The target was a DUF3427 domain-containing protein from Phascolarctobacterium.

Target sequence: FYHGFKLYGSYTRKDVCRILNWAKDESAVVYGYRVKYSTCPIFVTYKKDENISESTKYDDRFASPTIFNWQTRSRVNIDSPEVVAIEQPETLKLLFIKKSDAEGSEFYFMGEMLHKQSIGTTITGNKGEKLSIVQMFYEMKTPVEAKIYDYFEG

Starting minibinder sequence: MEELRRLLRRARRVSDGEFPEVARQFMAAMREAERRGELTPEFSNIFAQFLVDDDAYERRQARRRARQ

The predicted pose of the binder on its target:
Amino acid sequence: FYHGFKLYGSYTRKDVCRILNWAKDESAVVYGYRVKYSTCPIFVTYKKDENISESTKYDDRFASPTIFNWQTRSRVNIDSPEVVAIEQPETLKLLFIKKSDAEGSEFYFMGEMLHKQSIGTTITGNKGEKLSIVQMFYEMKTPVEAKIYDYFEG
Amino acid sequence: MEELRRLLRRARRVSDGEFPEVARQFMAAMREAERRGELTPEFSNIFAQFLVDDDAYERRQARRRARQ
């Protein structure tokens, strides 16, 4: 178990908040990620994409069983308090992934992540405006098992 | 953009003795592009691949130190 989670176990956002001993009402505000109490659960809907023809702001994926690419919500830059908090070594980063929204409300716990690098950049908004984001690159503390990795990539 | 791709390709060809210097050059070029606002999300794959290579290098160095 990692911090009360079983590696590759399935959890809802409410399950995660309960296990982290967060207040009951905090699950309603955790949509993609939240940094609180030196802990950052990150929830990803993993999209299988062999041919990305255009960049998306949800291009969260493994580069290998050990390297995970992730980006913040829009209107966040390298100096934003949430980014600074996530980057702290003492902030626990926990990755939860579901393959698609068709799998319902549960996410697989993929393990603890160690922050490697952040890069500030911009994306184009729906009306053509430039919005700041931060791309983050993580190392998985436990490399993803081959069978599980293939499930999400396949 | 072409400079980062060139440095990535070079990092893959050099010996482990040369890798740290090429990696420093890659990071410097990336930071300069970031400072000028020239990075785009499309660079994420290039940088992710560099991190994969850097992780592999670090694992090889850790094994070598453990054997000494």

All structures and changes in binding described here were computed, and none was measured.

## Variant 1: E42R

E42, in helix 3 of the binder, rested against the target's S55. Swapping it for arginine decreased predicted affinity, so the starting design was retained. The variant could not be placed reliably on the target, which left it unclear whether the reversed charge or the longer side chain was responsible.

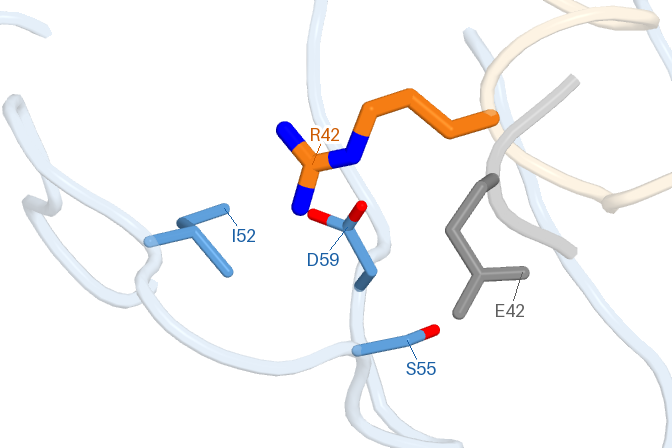
E42R overlaid on the earlier pose, with the old side chain in gray, the new one in orange and target residues I52, S55 and D59 in blue. Dashes in these pictures mark polar contacts in a single prediction; the text goes by what most predictions agree on, which may be fewer bonds.

## Variant 2: R31A and A48E

The binder's R31, in helix 2, hydrogen-bonded to the backbone of target S118, while A48, in helix 3, lay against target F137. Together, R31A and A48E were predicted to be harmful and were dropped. No dependable model of the complex emerged. Removing a hydrogen-bond donor and placing a charge beside an aromatic ring were both plausible costs.

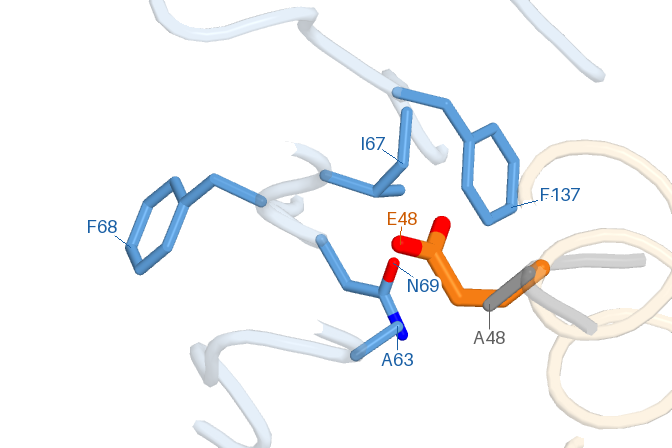
A48E superimposed on the earlier pose, near target residues A63, I67, N69 and F137.

## Variant 3: L39V

L39, in the loop between binder helices 2 and 3, touched target I119. With valine in its place, computed binding went up sharply, and this became the best design so far.

V39 kept the I119 contact and added target T121, while its backbone hydrogen-bonded to target Y58 and T121. Binder residues P41, S44 and V52 also gained contacts with target K57, Y58 and S64, respectively. The shorter side chain probably let the loop settle closer, improving the fit well beyond the swap itself.

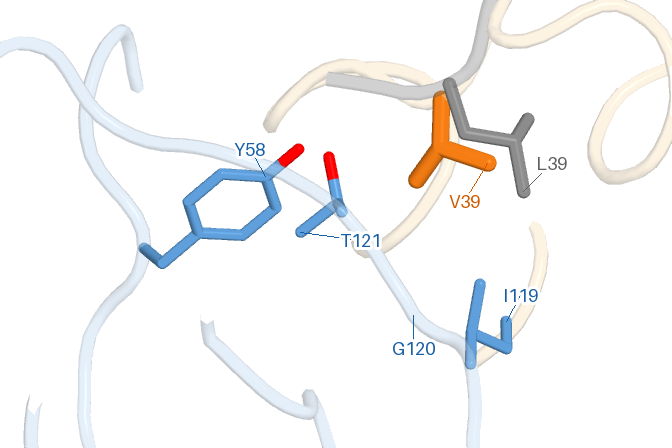
L39V with target residues Y58, I119, G120 and T121.

## Variant 4: F47M and D55V

In binder helix 3, F47 lay across target Q117, I119 and F137, and D55 hydrogen-bonded to target T66 while sitting near the negatively charged E139. The combination of F47M and D55V was expected to help, and both swaps joined L39V in the best design so far.

M47 kept the same three partners, and V55 met target I67 and E139. Binder R31 gained a hydrogen bond to target Q117, and S44 and L51 picked up target F137 and K116, although M30 lost its contacts. Relief of charge repulsion at position 55 may have contributed, as may methionine's flexibility, but their effects could not be separated.

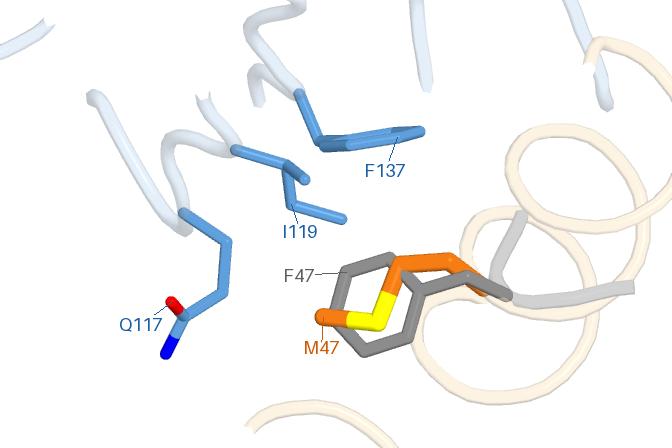
F47M beside target residues Q117, I119 and F137.

## Variant 5: E34Y and N45I

E34, in binder helix 2, touched target I119 and hydrogen-bonded to the G120 backbone. N45, in helix 3, bonded to the backbone of target I52. Introducing E34Y and N45I greatly decreased predicted affinity, and neither was kept. The bound arrangement was uncertain, though both swaps put hydrogen bonds at risk: isoleucine's side chain cannot form one, and tyrosine's hydroxyl sits on a bulky, rigid ring.

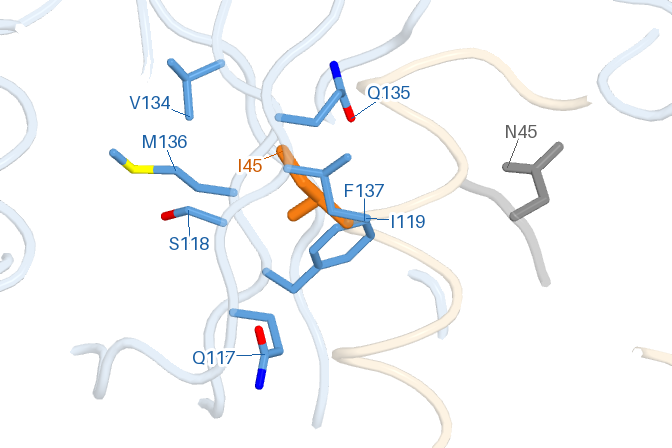
N45I laid onto the earlier pose, with target residues including Q117, I119, Q135 and F137.

## Variant 6: T40S and F43H

The binder's loop residue T40 only grazed target Y58, while F43, in helix 3, leaned on target I119. A variant carrying T40S and F43H was expected to be a much weaker binder and was set aside. It had no well-defined position on the target. A more polar ring beside I119 or a looser loop could have been responsible.

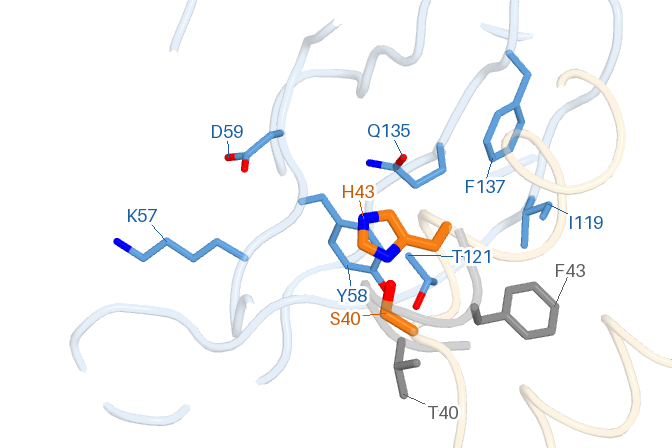
F43H and T40S overlaid on the earlier pose, with target residues including Y58, I119, T121 and F137.

## Variant 7: M27F and S44D

M27, in binder helix 2, brushed target Q117, and S44, in helix 3, sat against target Y58 and F137. Computed binding went down steeply with M27F and S44D, so both were discarded. The new contacts could not be established. Burying aspartate's charge between two aromatic rings would probably be costly, although the phenylalanine might also have interfered.

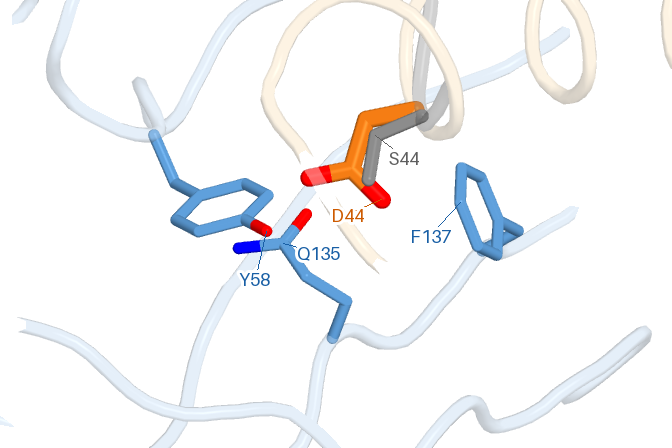
S44D superimposed on the earlier pose, beside target residues Y58, Q135 and F137.

## Variant 8: F43W and L51S

These swaps replaced two residues in binder helix 3: F43, which touched target I119, and L51, which contacted target I67, K116 and F137. The pair was predicted to be very harmful and was not adopted.

W43 made no consistent target contact, and S51 reached only I67. Binder S44 lost target F137, while N45 and R59 lost hydrogen bonds to the backbones of target I52 and M140. A small, polar serine probably covered this nonpolar surface poorly, though the tryptophan may have added to the loss.

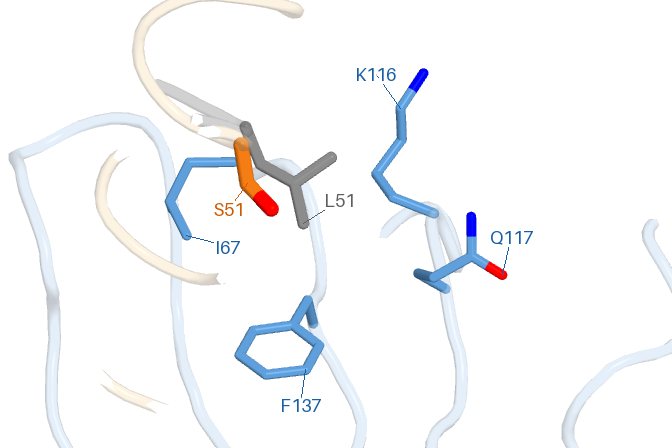
L51S with target residues I67, K116, Q117 and F137.

## Variant 9: F43W and L51I

Binder F43, next to target I119, again became tryptophan, while L51, against target I67, K116 and F137, became isoleucine. Predicted affinity decreased, leaving the best design so far unchanged.

I51 kept all of leucine's partners and added target Q117, and binder M30 regained target I119. W43 again lacked a steady partner, and the same contacts of binder S44, N45 and R59 disappeared. Because variants 8 and 9 differed only at position 51, the milder loss here favored isoleucine over serine, probably for its hydrophobic bulk.

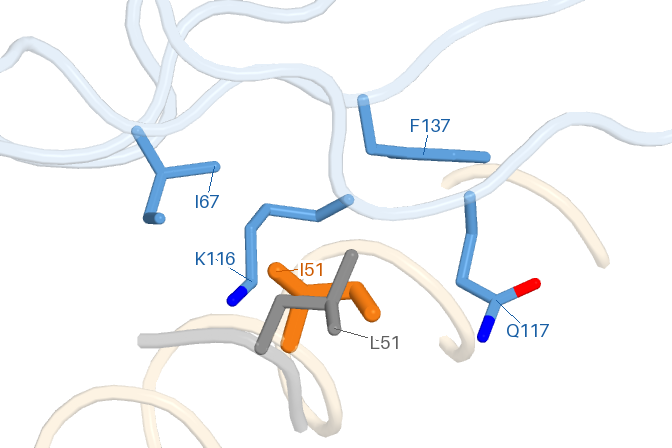
L51I with target residues I67, K116, Q117 and F137.

## Variant 10: N45H

The binder's N45 hydrogen-bonded to the backbone of target I52. A swap to histidine was predicted to be harmless but offered no clear gain, so asparagine stayed. H45 rested against I52 without the hydrogen bond, suggesting that the bond was worth little or that packing compensated for it.

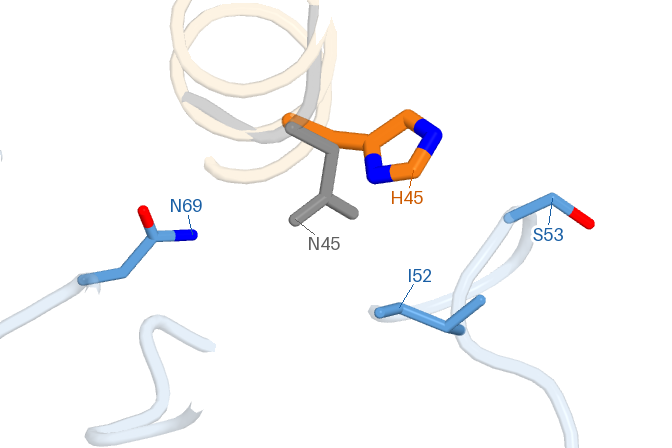
N45H near target residues I52, S53 and N69.

## Variant 11: V39M and S44A

V39, in the binder's loop, nestled against target I119 and T121, while S44 touched target Y58 and F137. V39M with S44A was expected to hurt badly and was rejected. No trustworthy pose was obtained. Methionine may have undone the close fit gained when leucine was shortened to valine, but the loss of serine's hydroxyl could also have mattered.

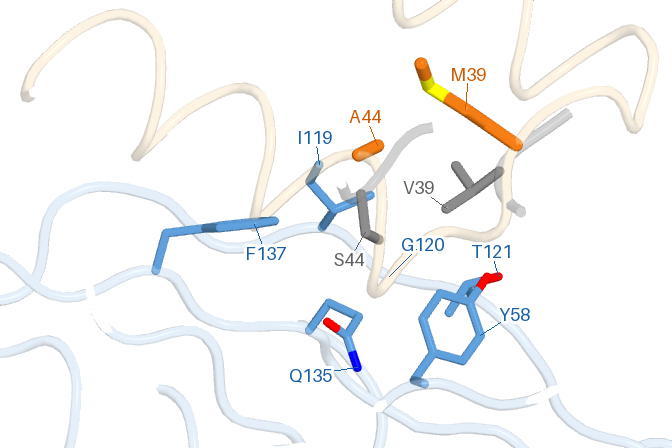
V39M and S44A laid onto the earlier pose, with target residues including Y58, I119, T121 and F137.

## Variant 12: R31Y and L51Y

Binder R31 hydrogen-bonded to target Q117 and the S118 backbone, and binder L51 lay against target I67, K116 and F137. When both became tyrosine, computed binding went far down, and the swaps were dropped. The complex was too uncertain to interpret. Tyrosine might have failed to reproduce arginine's bonds, crowded leucine's site, or both.

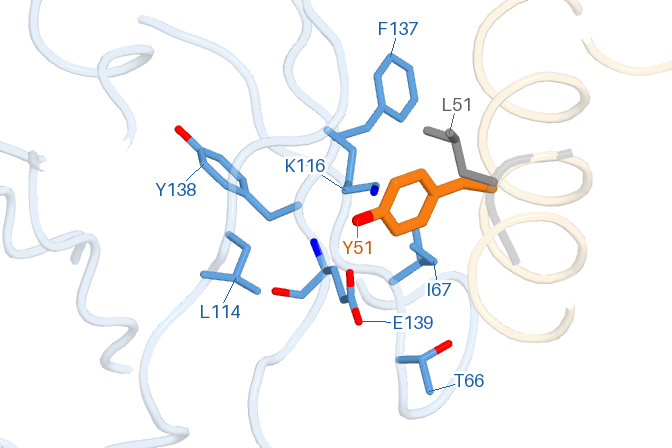
L51Y overlaid on the earlier pose, among target residues including I67, K116, F137 and E139.

## Variant 13: E34F and T40L

The binder's E34 contacted target I119 and bonded to the G120 backbone, whereas T40 made only glancing contact with target Y58. E34F and T40L together caused a large decrease in predicted affinity and were not retained.

F34 touched I119 and G120 without a hydrogen bond, and L40 still hardly reached Y58. Binder R31 lost its bond to target Q117, and P41 and F43 lost contact with target T56 and I119. The added hydrophobic bulk apparently did not make up for these losses.

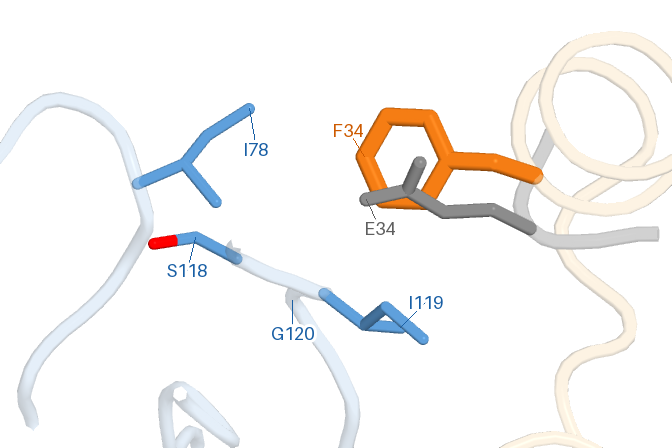
E34F beside target residues I78, S118, I119 and G120.

## Variant 14: R31L and A48L

Leucine replaced both binder R31, which bonded to target Q117 and S118, and binder A48, which faced target F137. The result was expected to be a far weaker binder and was set aside. Its placement on the target was unresolved. Leucine could not supply arginine's side-chain hydrogen bonds, and it may have been too large for position 48.

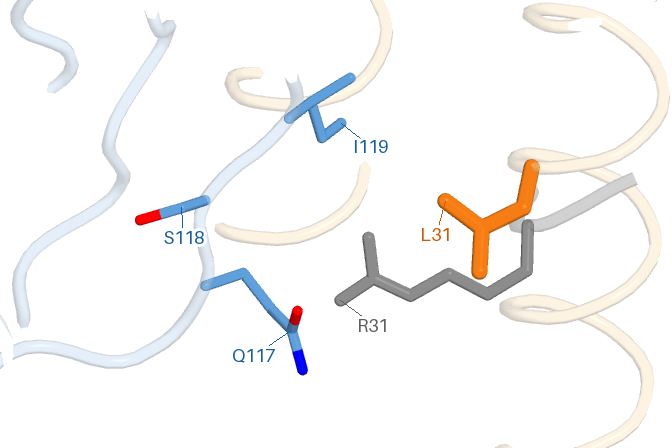
R31L superimposed on the earlier pose, near target residues Q117, S118 and I119.

## Variant 15: F43I and E58Q

In binder helix 3, F43 touched target I119, and E58 formed a salt bridge with target K116 while lying near the like-charged E139. With F43I and E58Q, predicted affinity increased, and both entered the best design so far.

Neither new residue contacted the target steadily. Binder M30 regained target I119, and S44 gained a hydrogen bond to target Q135 while losing F137. Binder N45 and R59 lost their links to target I52 and P143. These contacts did not clearly explain the gain. Less repulsion from E139, or repacking around a smaller residue 43, might have contributed.

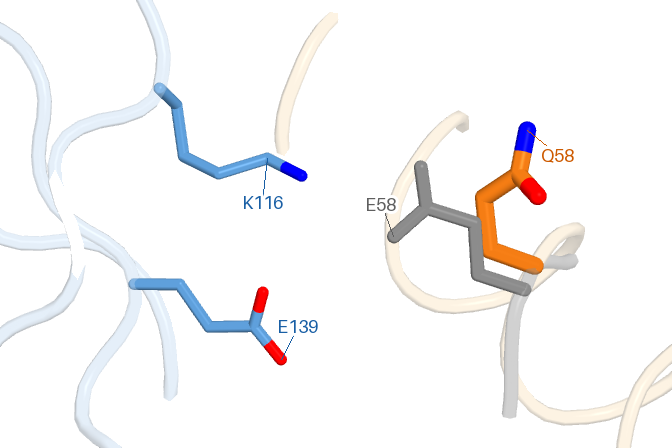
E58Q with target residues K116 and E139.

## Variant 16: A48R and V52L

Binder A48 sat against target F137, and V52, one helical turn away, touched target A63, S64 and I67. Enlarging them through A48R and V52L was predicted to be strongly harmful, so neither swap was kept.

R48 contacted target A63 and N69 instead of F137, and L52 retained only I67. Binder L51 lost its contact with I67 as V55 gained one. The larger side chains probably disturbed the close seating of helix 3 on the target's strands.

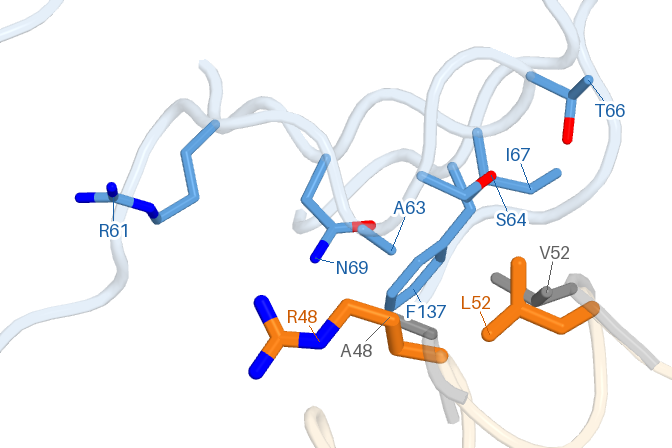
A48R and V52L with target residues including A63, S64, I67, N69 and F137.

## Variant 17: N45T and R59P

In binder helix 3, N45 now only skimmed target N69, while R59 formed a salt bridge with target E139. Computed binding went down with N45T and R59P, and the pair was discarded. Neither replacement held a steady target contact. The lost salt bridge and proline's tendency to disrupt helices were likely costs, although a contribution from threonine could not be excluded.

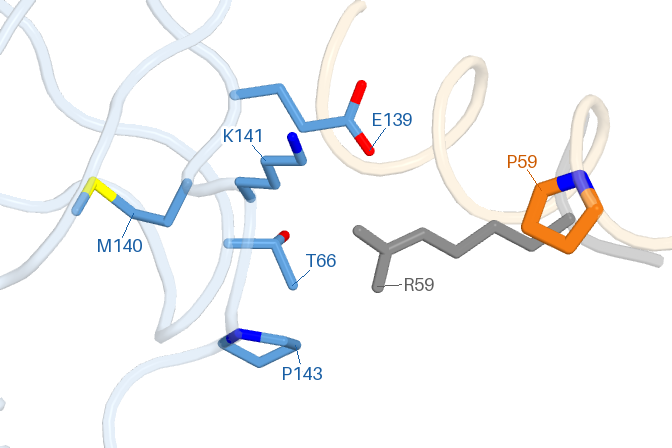
R59P near target residues T66, E139, M140, K141 and P143.

## What the predictions favored

The best design overall was variant 15, which carried L39V, F43I, F47M, D55V and E58Q. It was expected to be a much stronger binder than the starting design, and its interface was modelled with confidence.

Final sequence: MEELRRLLRRARRVSDGEFPEVARQFMAAMREAERRGEVTPEISNIMAQFLVDDVAYQRRQARRRARQ

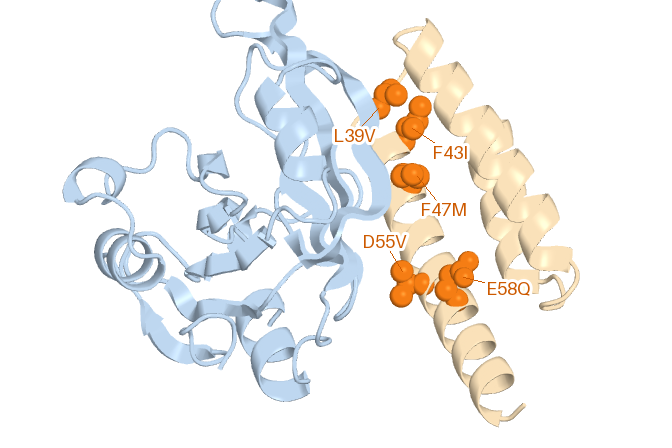
The final complex, with the target in pale blue, the binder in pale orange and side chains that differ from the start as orange spheres.

The predictions favored moderately sized hydrophobic side chains over the target's strand residues I67, I119 and F137. Binder M30, M47, L51 and V52 covered this surface, with a small alanine at position 48 against F137. The clearest single preference was for compact valine over leucine at binder position 39, where the loop backbone bonded to target Y58 and T121, and nearby P41 rested on target K57 and Y58.

Around this core, the favored design placed polar side chains that could form hydrogen bonds: binder R31 to target Q117 and S118, E34 to target G120, and S44 to target Q135. Near the target's E139, it had neutral residues at binder positions 55 and 58 and a positive arginine at 59.

The predictions argued against serine at binder position 51 and arginine at 42. They also disfavored variants that enlarged positions 39, 48 or 52, put tryptophan or histidine at 43, placed acidic residues beside target F137, or gave up the polar contacts of R31, E34 or R59. Those swaps came in pairs, so their individual costs remained uncertain.